The target is a YkgJ family cysteine cluster protein from Eubacteriales. Its binding site is built mostly from helices, with loops and short stretches of strand alongside.

Target sequence: MNSELKYKKLYKKVWGKLENITPLSFDCGQLCNAKCCTGTDNNGMLLFPGEEYLYAGKGWCSVKDTNIVLSDGYVIKLLVCGGECPRNERPLSCRIFPLIPYLNEYSRVEFRLDPRSFGICPITRDPVKYPVEEVFIDRLYEVFPPLLKDGKVVEFIEILSEQYDGLMDIFRKISGD

Starting 70-residue minibinder: GIKIFQDSDGNIRIAPEGDKKYLVIKANGKIVAEDEDGEELSEEEFEEIKEKKKENLKDEREYYRKDINN

This is the structural model for those sequences.
Amino acid sequence: MNSELKYKKLYKKVWGKLENITPLSFDCGQLCNAKCCTGTDNNGMLLFPGEEYLYAGKGWCSVKDTNIVLSDGYVIKLLVCGGECPRNERPLSCRIFPLIPYLNEYSRVEFRLDPRSFGICPITRDPVKYPVEEVFIDRLYEVFPPLLKDGKVVEFIEILSEQYDGLMDIFRKISGD
Amino acid sequence: GIKIFQDSDGNIRIAPEGDKKYLVIKANGKIVAEDEDGEELSEEEFEEIKEKKKENLKDEREYYRKDINN
Repeated sequence: MNSELKYKKLYKKVWGKLENITPLSFDCGQLCNAKCCTGTDNNGMLLFPGEEYLYAGKGWCSVKDTNIVLSDGYVIKLLVCGGECPRNERPLSCRIFPLIPYLNEYSRVEFRLDPRSFGICPITRDPVKYPVEEVFIDRLYEVFPPLLKDGKVVEFIEILSEQYDGLMDIFRKISGD
Repeated sequence: GIKIFQDSDGNIRIAPEGDKKYLVIKANGKIVAEDEDGEELSEEEFEEIKEKKKENLKDEREYYRKDINN
């Protein structure tokens, strides 16, 4: 099976299921500066493995290699844009922001707040005023099972989980616990 | 303020705005302190950065510990 065709089909289905739902009951863009994929310092959003196939030939963004290499040699990609991303072409990481998938000790996926959300997302600054909608979390639980059948996607989520744990370790050491 | 962002290598970086010294979370979760050139800083500098931003990082800890799954 052609890997490009497989991944394009996979991510277009996932994108479609997330197209008309947001973490808040209103447009988050008014509260965020919409900088999740802006590459002002080569910052950007990590692409899920194979998602880069959806960006071939797009003039609004570039895809760059990171230094993160999966066990089979696949290099995790970073999407960089000039400040605005066409909404129907937003990567999965932007569509689920400020959440990330987290692989727990039972090998089940949960959703945690993305460490990068603190500086740019009102949910993390005032969660009482801007709670994440349960219907959004429920949609993530519907969307992710097909992704979890791909070993590269699982390994990518393991890396995200280890980075999350590293942040929690910093917090733990600061508190003196 | 403090910034937490994804760098071009794929690591998570934590720094005060304008600071040229970072706490860096690697893909395997390892935490180091680095300068702007990527050179690893001393353990003393690591602890200095942590102490300087202690209260801000404690606030972030509370948000990141919340279980938003049911």

Every complex here was modelled, so structures and binding outcomes alike are predictions rather than measurements. Each mutant was made from the template, meaning the best binder so far.

## Mutant 1: K53L

K53L replaced a lysine in the binder's helix, whose contacts were unknown because the starting design could not be placed reliably. The variant was predicted to bind far more avidly and became the template. L53 rested against target I174, suggesting that a nonpolar pairing helped seat the helix.

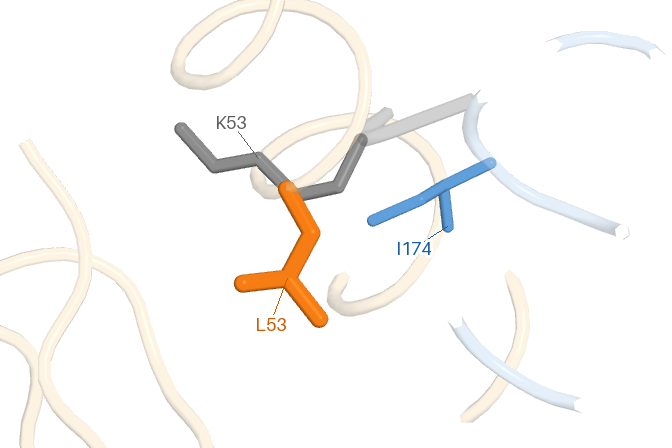
K53L beside target I174, with the old side chain gray, the new one orange and the target blue. The close-ups each come from a single predicted structure, whose polar contacts are dashed; some don't hold up in repeat predictions, and the text doesn't count them.

## Mutant 2: I31F

I31F enlarged a fourth-strand residue that lay against target G166 and I170. The modelled binder now bound less readily. F31 kept only I170, and binder Q6 lost its hydrogen bond to target Q163, so the ring may have nudged the sheet out of position.

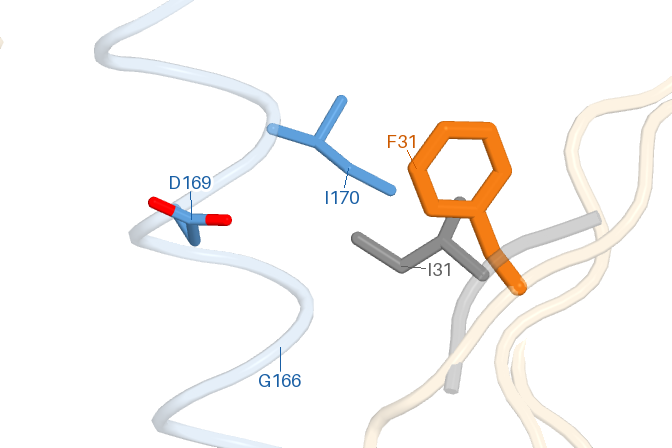
I31F with target G166, D169 and I170.

## Mutant 3: I14D+I31Y

I14D+I31Y changed two strand residues: I14, which touched target I170 and F171, and I31, which touched G166 and I170. Predicted affinity fell sharply, and no reliable binding arrangement remained. Burying a charge and adding a bulky ring could both have hurt.

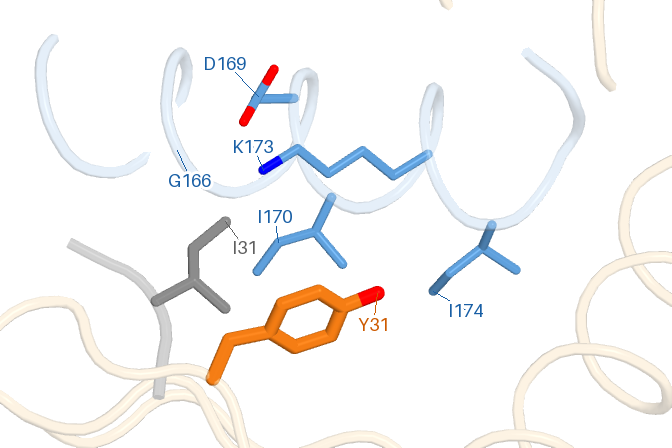
I31Y with target G166, D169, I170, K173 and I174.

## Mutant 4: I12M

I12M altered a second-strand residue nestled against target R116, Q163 and L167. The variant was expected to bind less avidly than the template. M12 lost Q163, as did binder Q6, perhaps because flexible methionine filled the space less snugly than branched isoleucine.

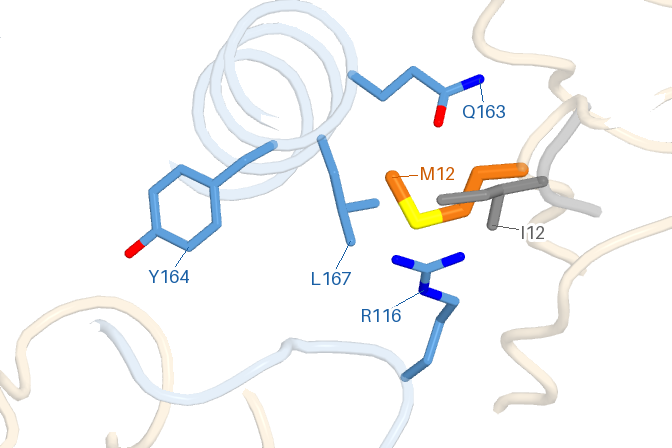
I12M among target R116, Q163, Y164 and L167.

## Mutant 5: I2T

I2T put a polar side chain on the first strand, where isoleucine only grazed target G119. In the model, the binder bound less readily. T2 made no lasting target contact, and binder I4 lost target F171, hinting at an indirect effect.

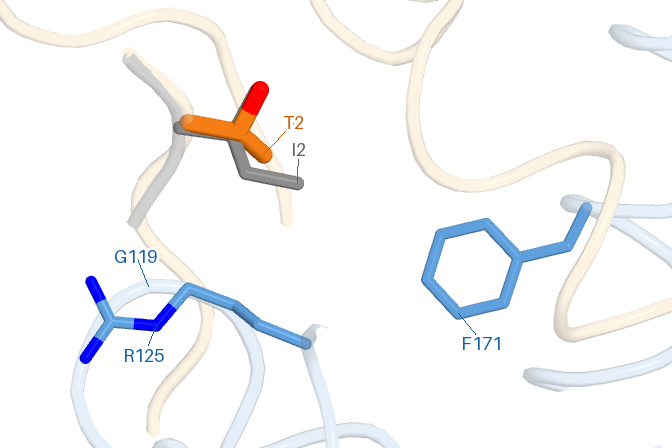
I2T with target G119, R125 and F171.

## Mutant 6: N11R+A27F

N11R+A27F enlarged strand residue N11, which brushed target Q163, and loop residue A27, which sat against target I68. Computed affinity dropped steeply, and the binder's placement became uncertain. Crowding was plausible, though either edit could have caused it.

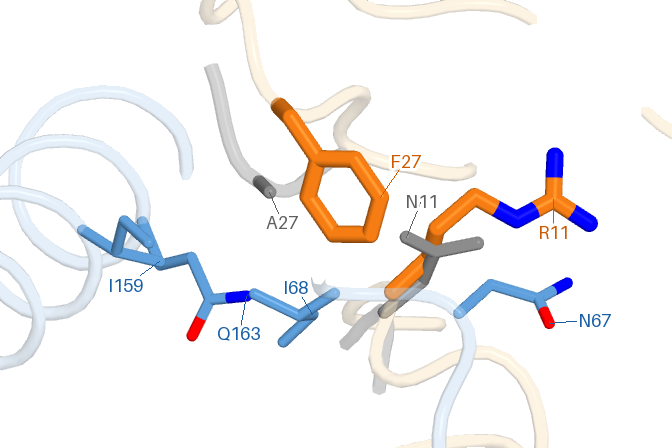
N11R+A27F with target N67, I68, I159 and Q163.

## Mutant 7: A27V

A27V modestly enlarged that same alanine against target I68. The variant was predicted to bind far less avidly. V27 kept target I68 and added I159, so the contacts did not explain the drop; the loop may have had room only for something small.

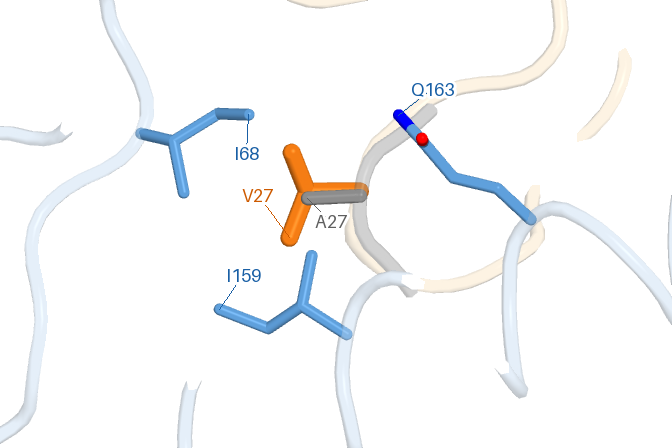
A27V with target I68, I159 and Q163.

## Mutant 8: N28V+L57H

N28V+L57H changed a loop asparagine that skimmed target E162 and a helix leucine lying on target F171 and I174. The modelled binder bound much less readily. Both positions kept their partners, but hydrogen bonds from binder Q6 and R61 to the target disappeared. Polar histidine may have suited the oily patch poorly, although neither edit was tested alone.

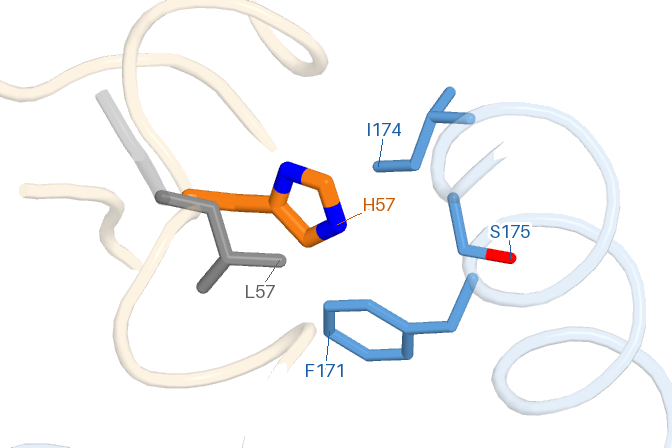
L57H with target F171, I174 and S175.

## Mutant 9: G29N

G29N added a side chain to a fourth-strand glycine in faint contact with target E162 and G166. Predicted affinity went down sharply. N29 hydrogen-bonded to the target's G166 backbone, but binder A27 lost target I68, and binder R61 lost target S175. Making room for asparagine probably cost more than the bond returned.

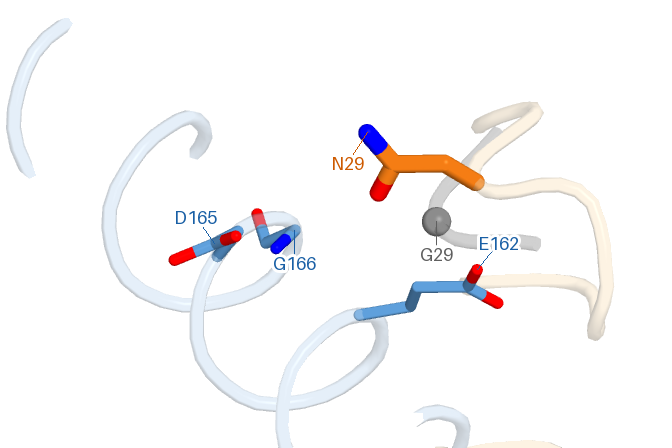
G29N with target E162, D165 and G166.

## Mutant 10: L53W

L53W swapped the helix leucine on target I174 for the largest side chain. The variant was expected to bind far less avidly. W53 found no stable target partner. With leucine outperforming both lysine and tryptophan, the position appeared to need moderate size as well as hydrophobicity.

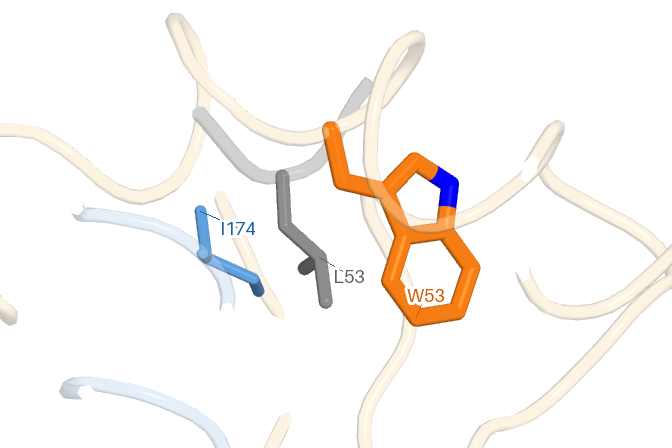
L53W with target I174.

## Mutant 11: F5S

F5S removed a first-strand ring that leaned on target N43. In the prediction, the binder bound much less readily. S5 merely grazed target D41. Binder K3 gained a salt bridge to that aspartate, but binder Q6 lost target L78 and Q163, suggesting that the ring had kept the strand aligned.

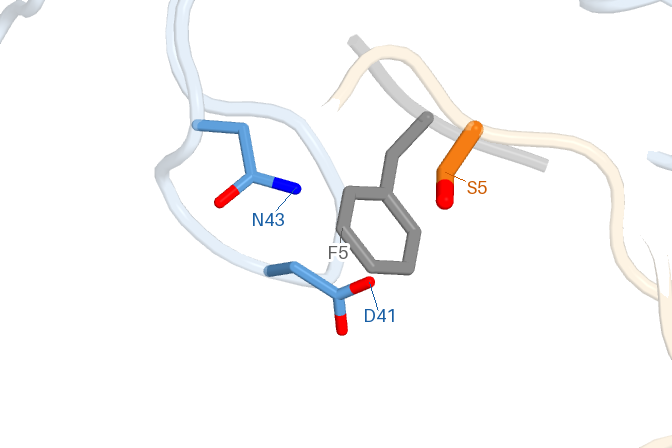
F5S with target D41 and N43.

## Mutant 12: I4E

I4E introduced a charge where the first strand met target R116 and F171. Computed affinity plunged. E4 still touched R116, without a salt bridge, and lost F171. New target contacts from binder N69 apparently could not offset the missing hydrophobic packing.

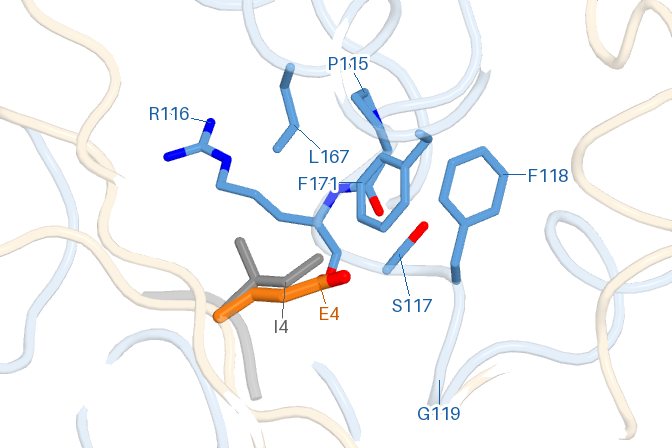
I4E with nearby target residues, including R116, F118 and F171.

## Mutant 13: K50L+D67F

K50L+D67F replaced two charged helix residues: K50, which touched target I174, and D67, which had no consistent target partner. The variant was predicted to bind more avidly, and both edits joined the template. L50 met target K173, while F67 settled against target L113, P115, T124 and M168. Covering that largely nonpolar patch was a plausible benefit, but the two contributions could not be separated.

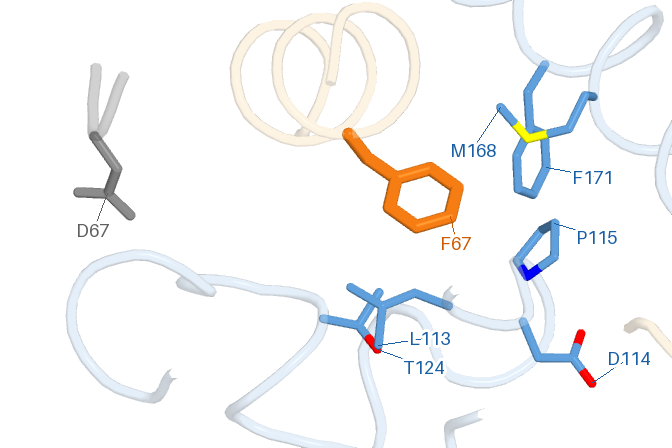
D67F with target L113, P115, T124 and M168, the old binder overlaid on the new pose.

## Mutant 14: S8E

S8E changed a loop serine that lightly brushed target N42, D65, T66 and L78. The modelled binder bound about as before, so serine stayed. E8 formed a salt bridge with target K64, perhaps worth little at an edge where water competes for charges.

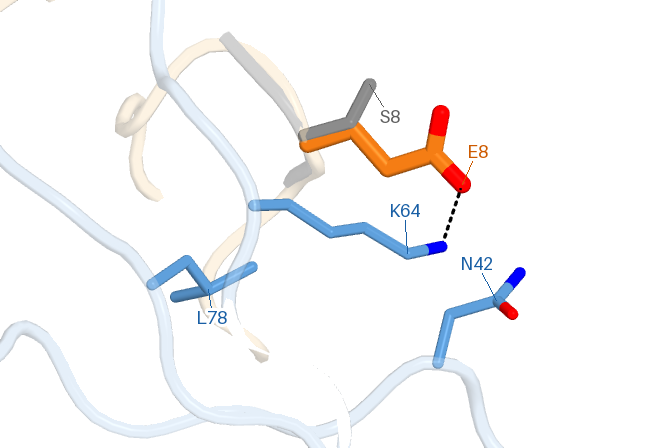
S8E with target N42, K64 and L78.

## Mutant 15: S8Y

S8Y put an aromatic ring at the same loosely engaged position. Predicted affinity stayed about the same, and the template was unchanged. Y8 touched target N42, L78 and V80 and hydrogen-bonded to the N42 backbone. The cost of ordering the loop may have cancelled those gains.

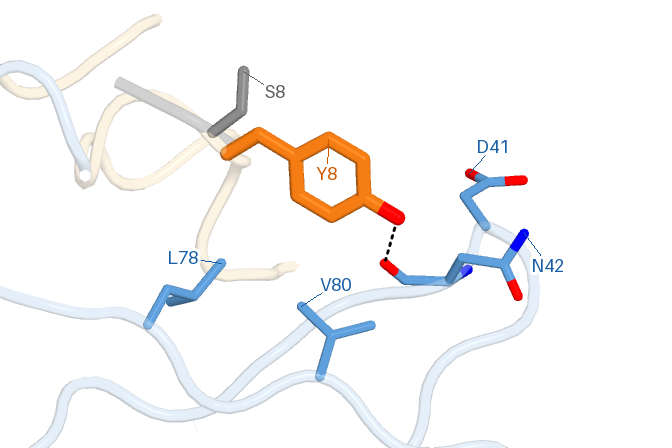
S8Y with target D41, N42, L78 and V80.

## Mutant 16: Y64L

Y64L trimmed a helix residue resting on target F118 and F171. The variant was expected to bind more avidly and became the template. L64 kept both partners and added target I174 and S175, probably because the smaller side chain fitted closer to the target helix.

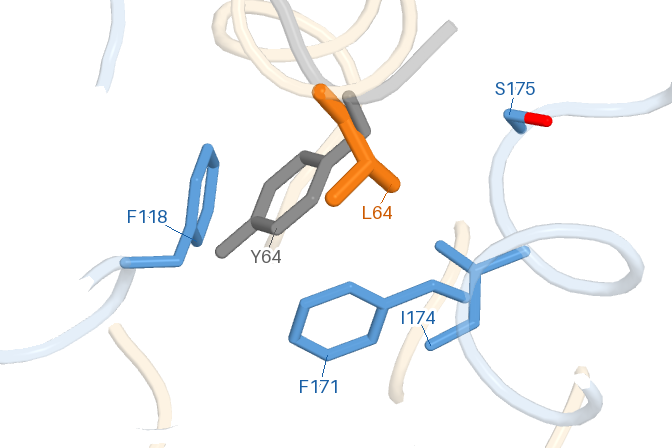
Y64L with target F118, F171, I174 and S175.

## Mutant 17: I68L

I68L reshaped a binder helix residue touching target M168, F171 and R172. In the model, binding was much as before, and isoleucine was retained. L68 met the same residues, suggesting that either branching pattern fitted.

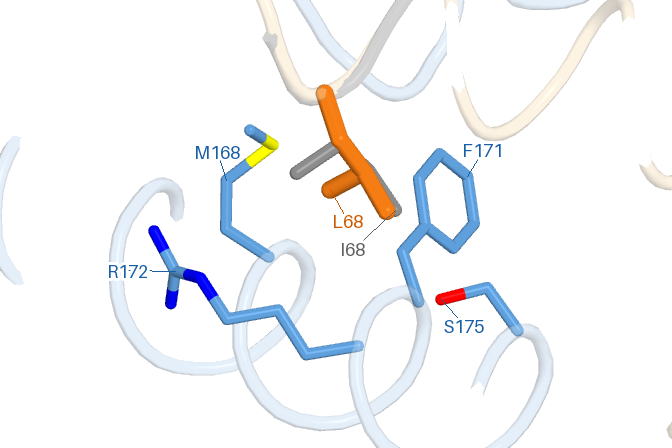
Binder edit I68L with target M168, F171, R172 and S175.

## Mutant 18: G10L

G10L replaced a second-strand glycine whose backbone hydrogen-bonded to target Q163. Predicted affinity went down. L10 kept that bond and reached target L46, I68 and I76, but binder D9 lost its backbone pairing with target N67, and binder A27 lost target I68. The added bulk seemed to displace its neighbors.

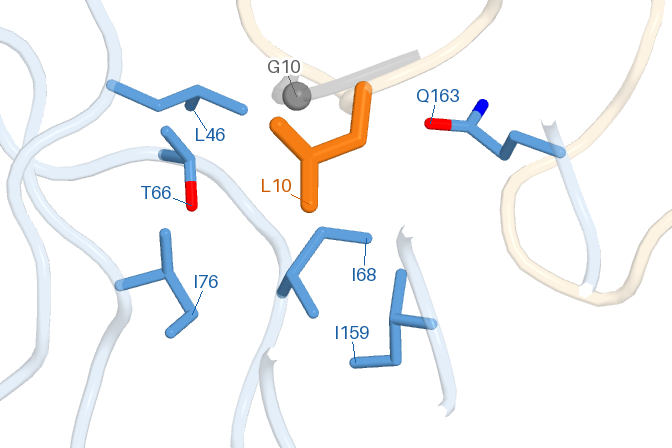
G10L with target L46, I68, I76 and Q163.

## What the target wants

The best design carried K50L+K53L+Y64L+D67F and was predicted to bind far better than the start, with a confidently modelled interface.

Final sequence: GIKIFQDSDGNIRIAPEGDKKYLVIKANGKIVAEDEDGEELSEEEFEEILEKLKENLKDEREYLRKFINN

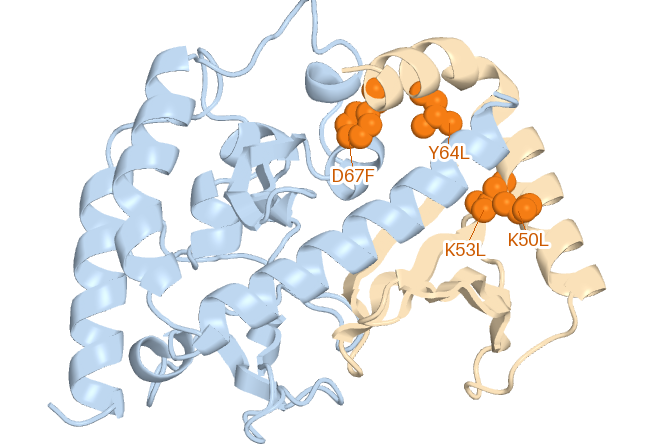
The final complex, with the target pale blue, the binder pale orange and side chains that differ from the start as orange spheres.

Along the binder's helix, the predictions favored medium-sized nonpolar side chains: leucines at 53, 57 and 64 around target I174, and isoleucine or leucine at 68. They also favored, as a pair, L50 beside target K173 and F67 on the patch around target L113 and P115.

On the binder's sheet, they favored isoleucines at 4, 12 and 31, facing target R116 and the helix from Q163 to F171, and phenylalanine at 5 against target N43. Binder I14 and I25 extended the packing, while Q6, D9 and G10 supplied hydrogen bonds.

The models argued for keeping binder positions 10, 27 and 29 small, and against large rings at 31 or 53 and polar replacements at 2, 4 or 5. Extra contacts alone were a poor guide: they left predicted binding about unchanged at position 8, and elsewhere often came at the expense of existing ones.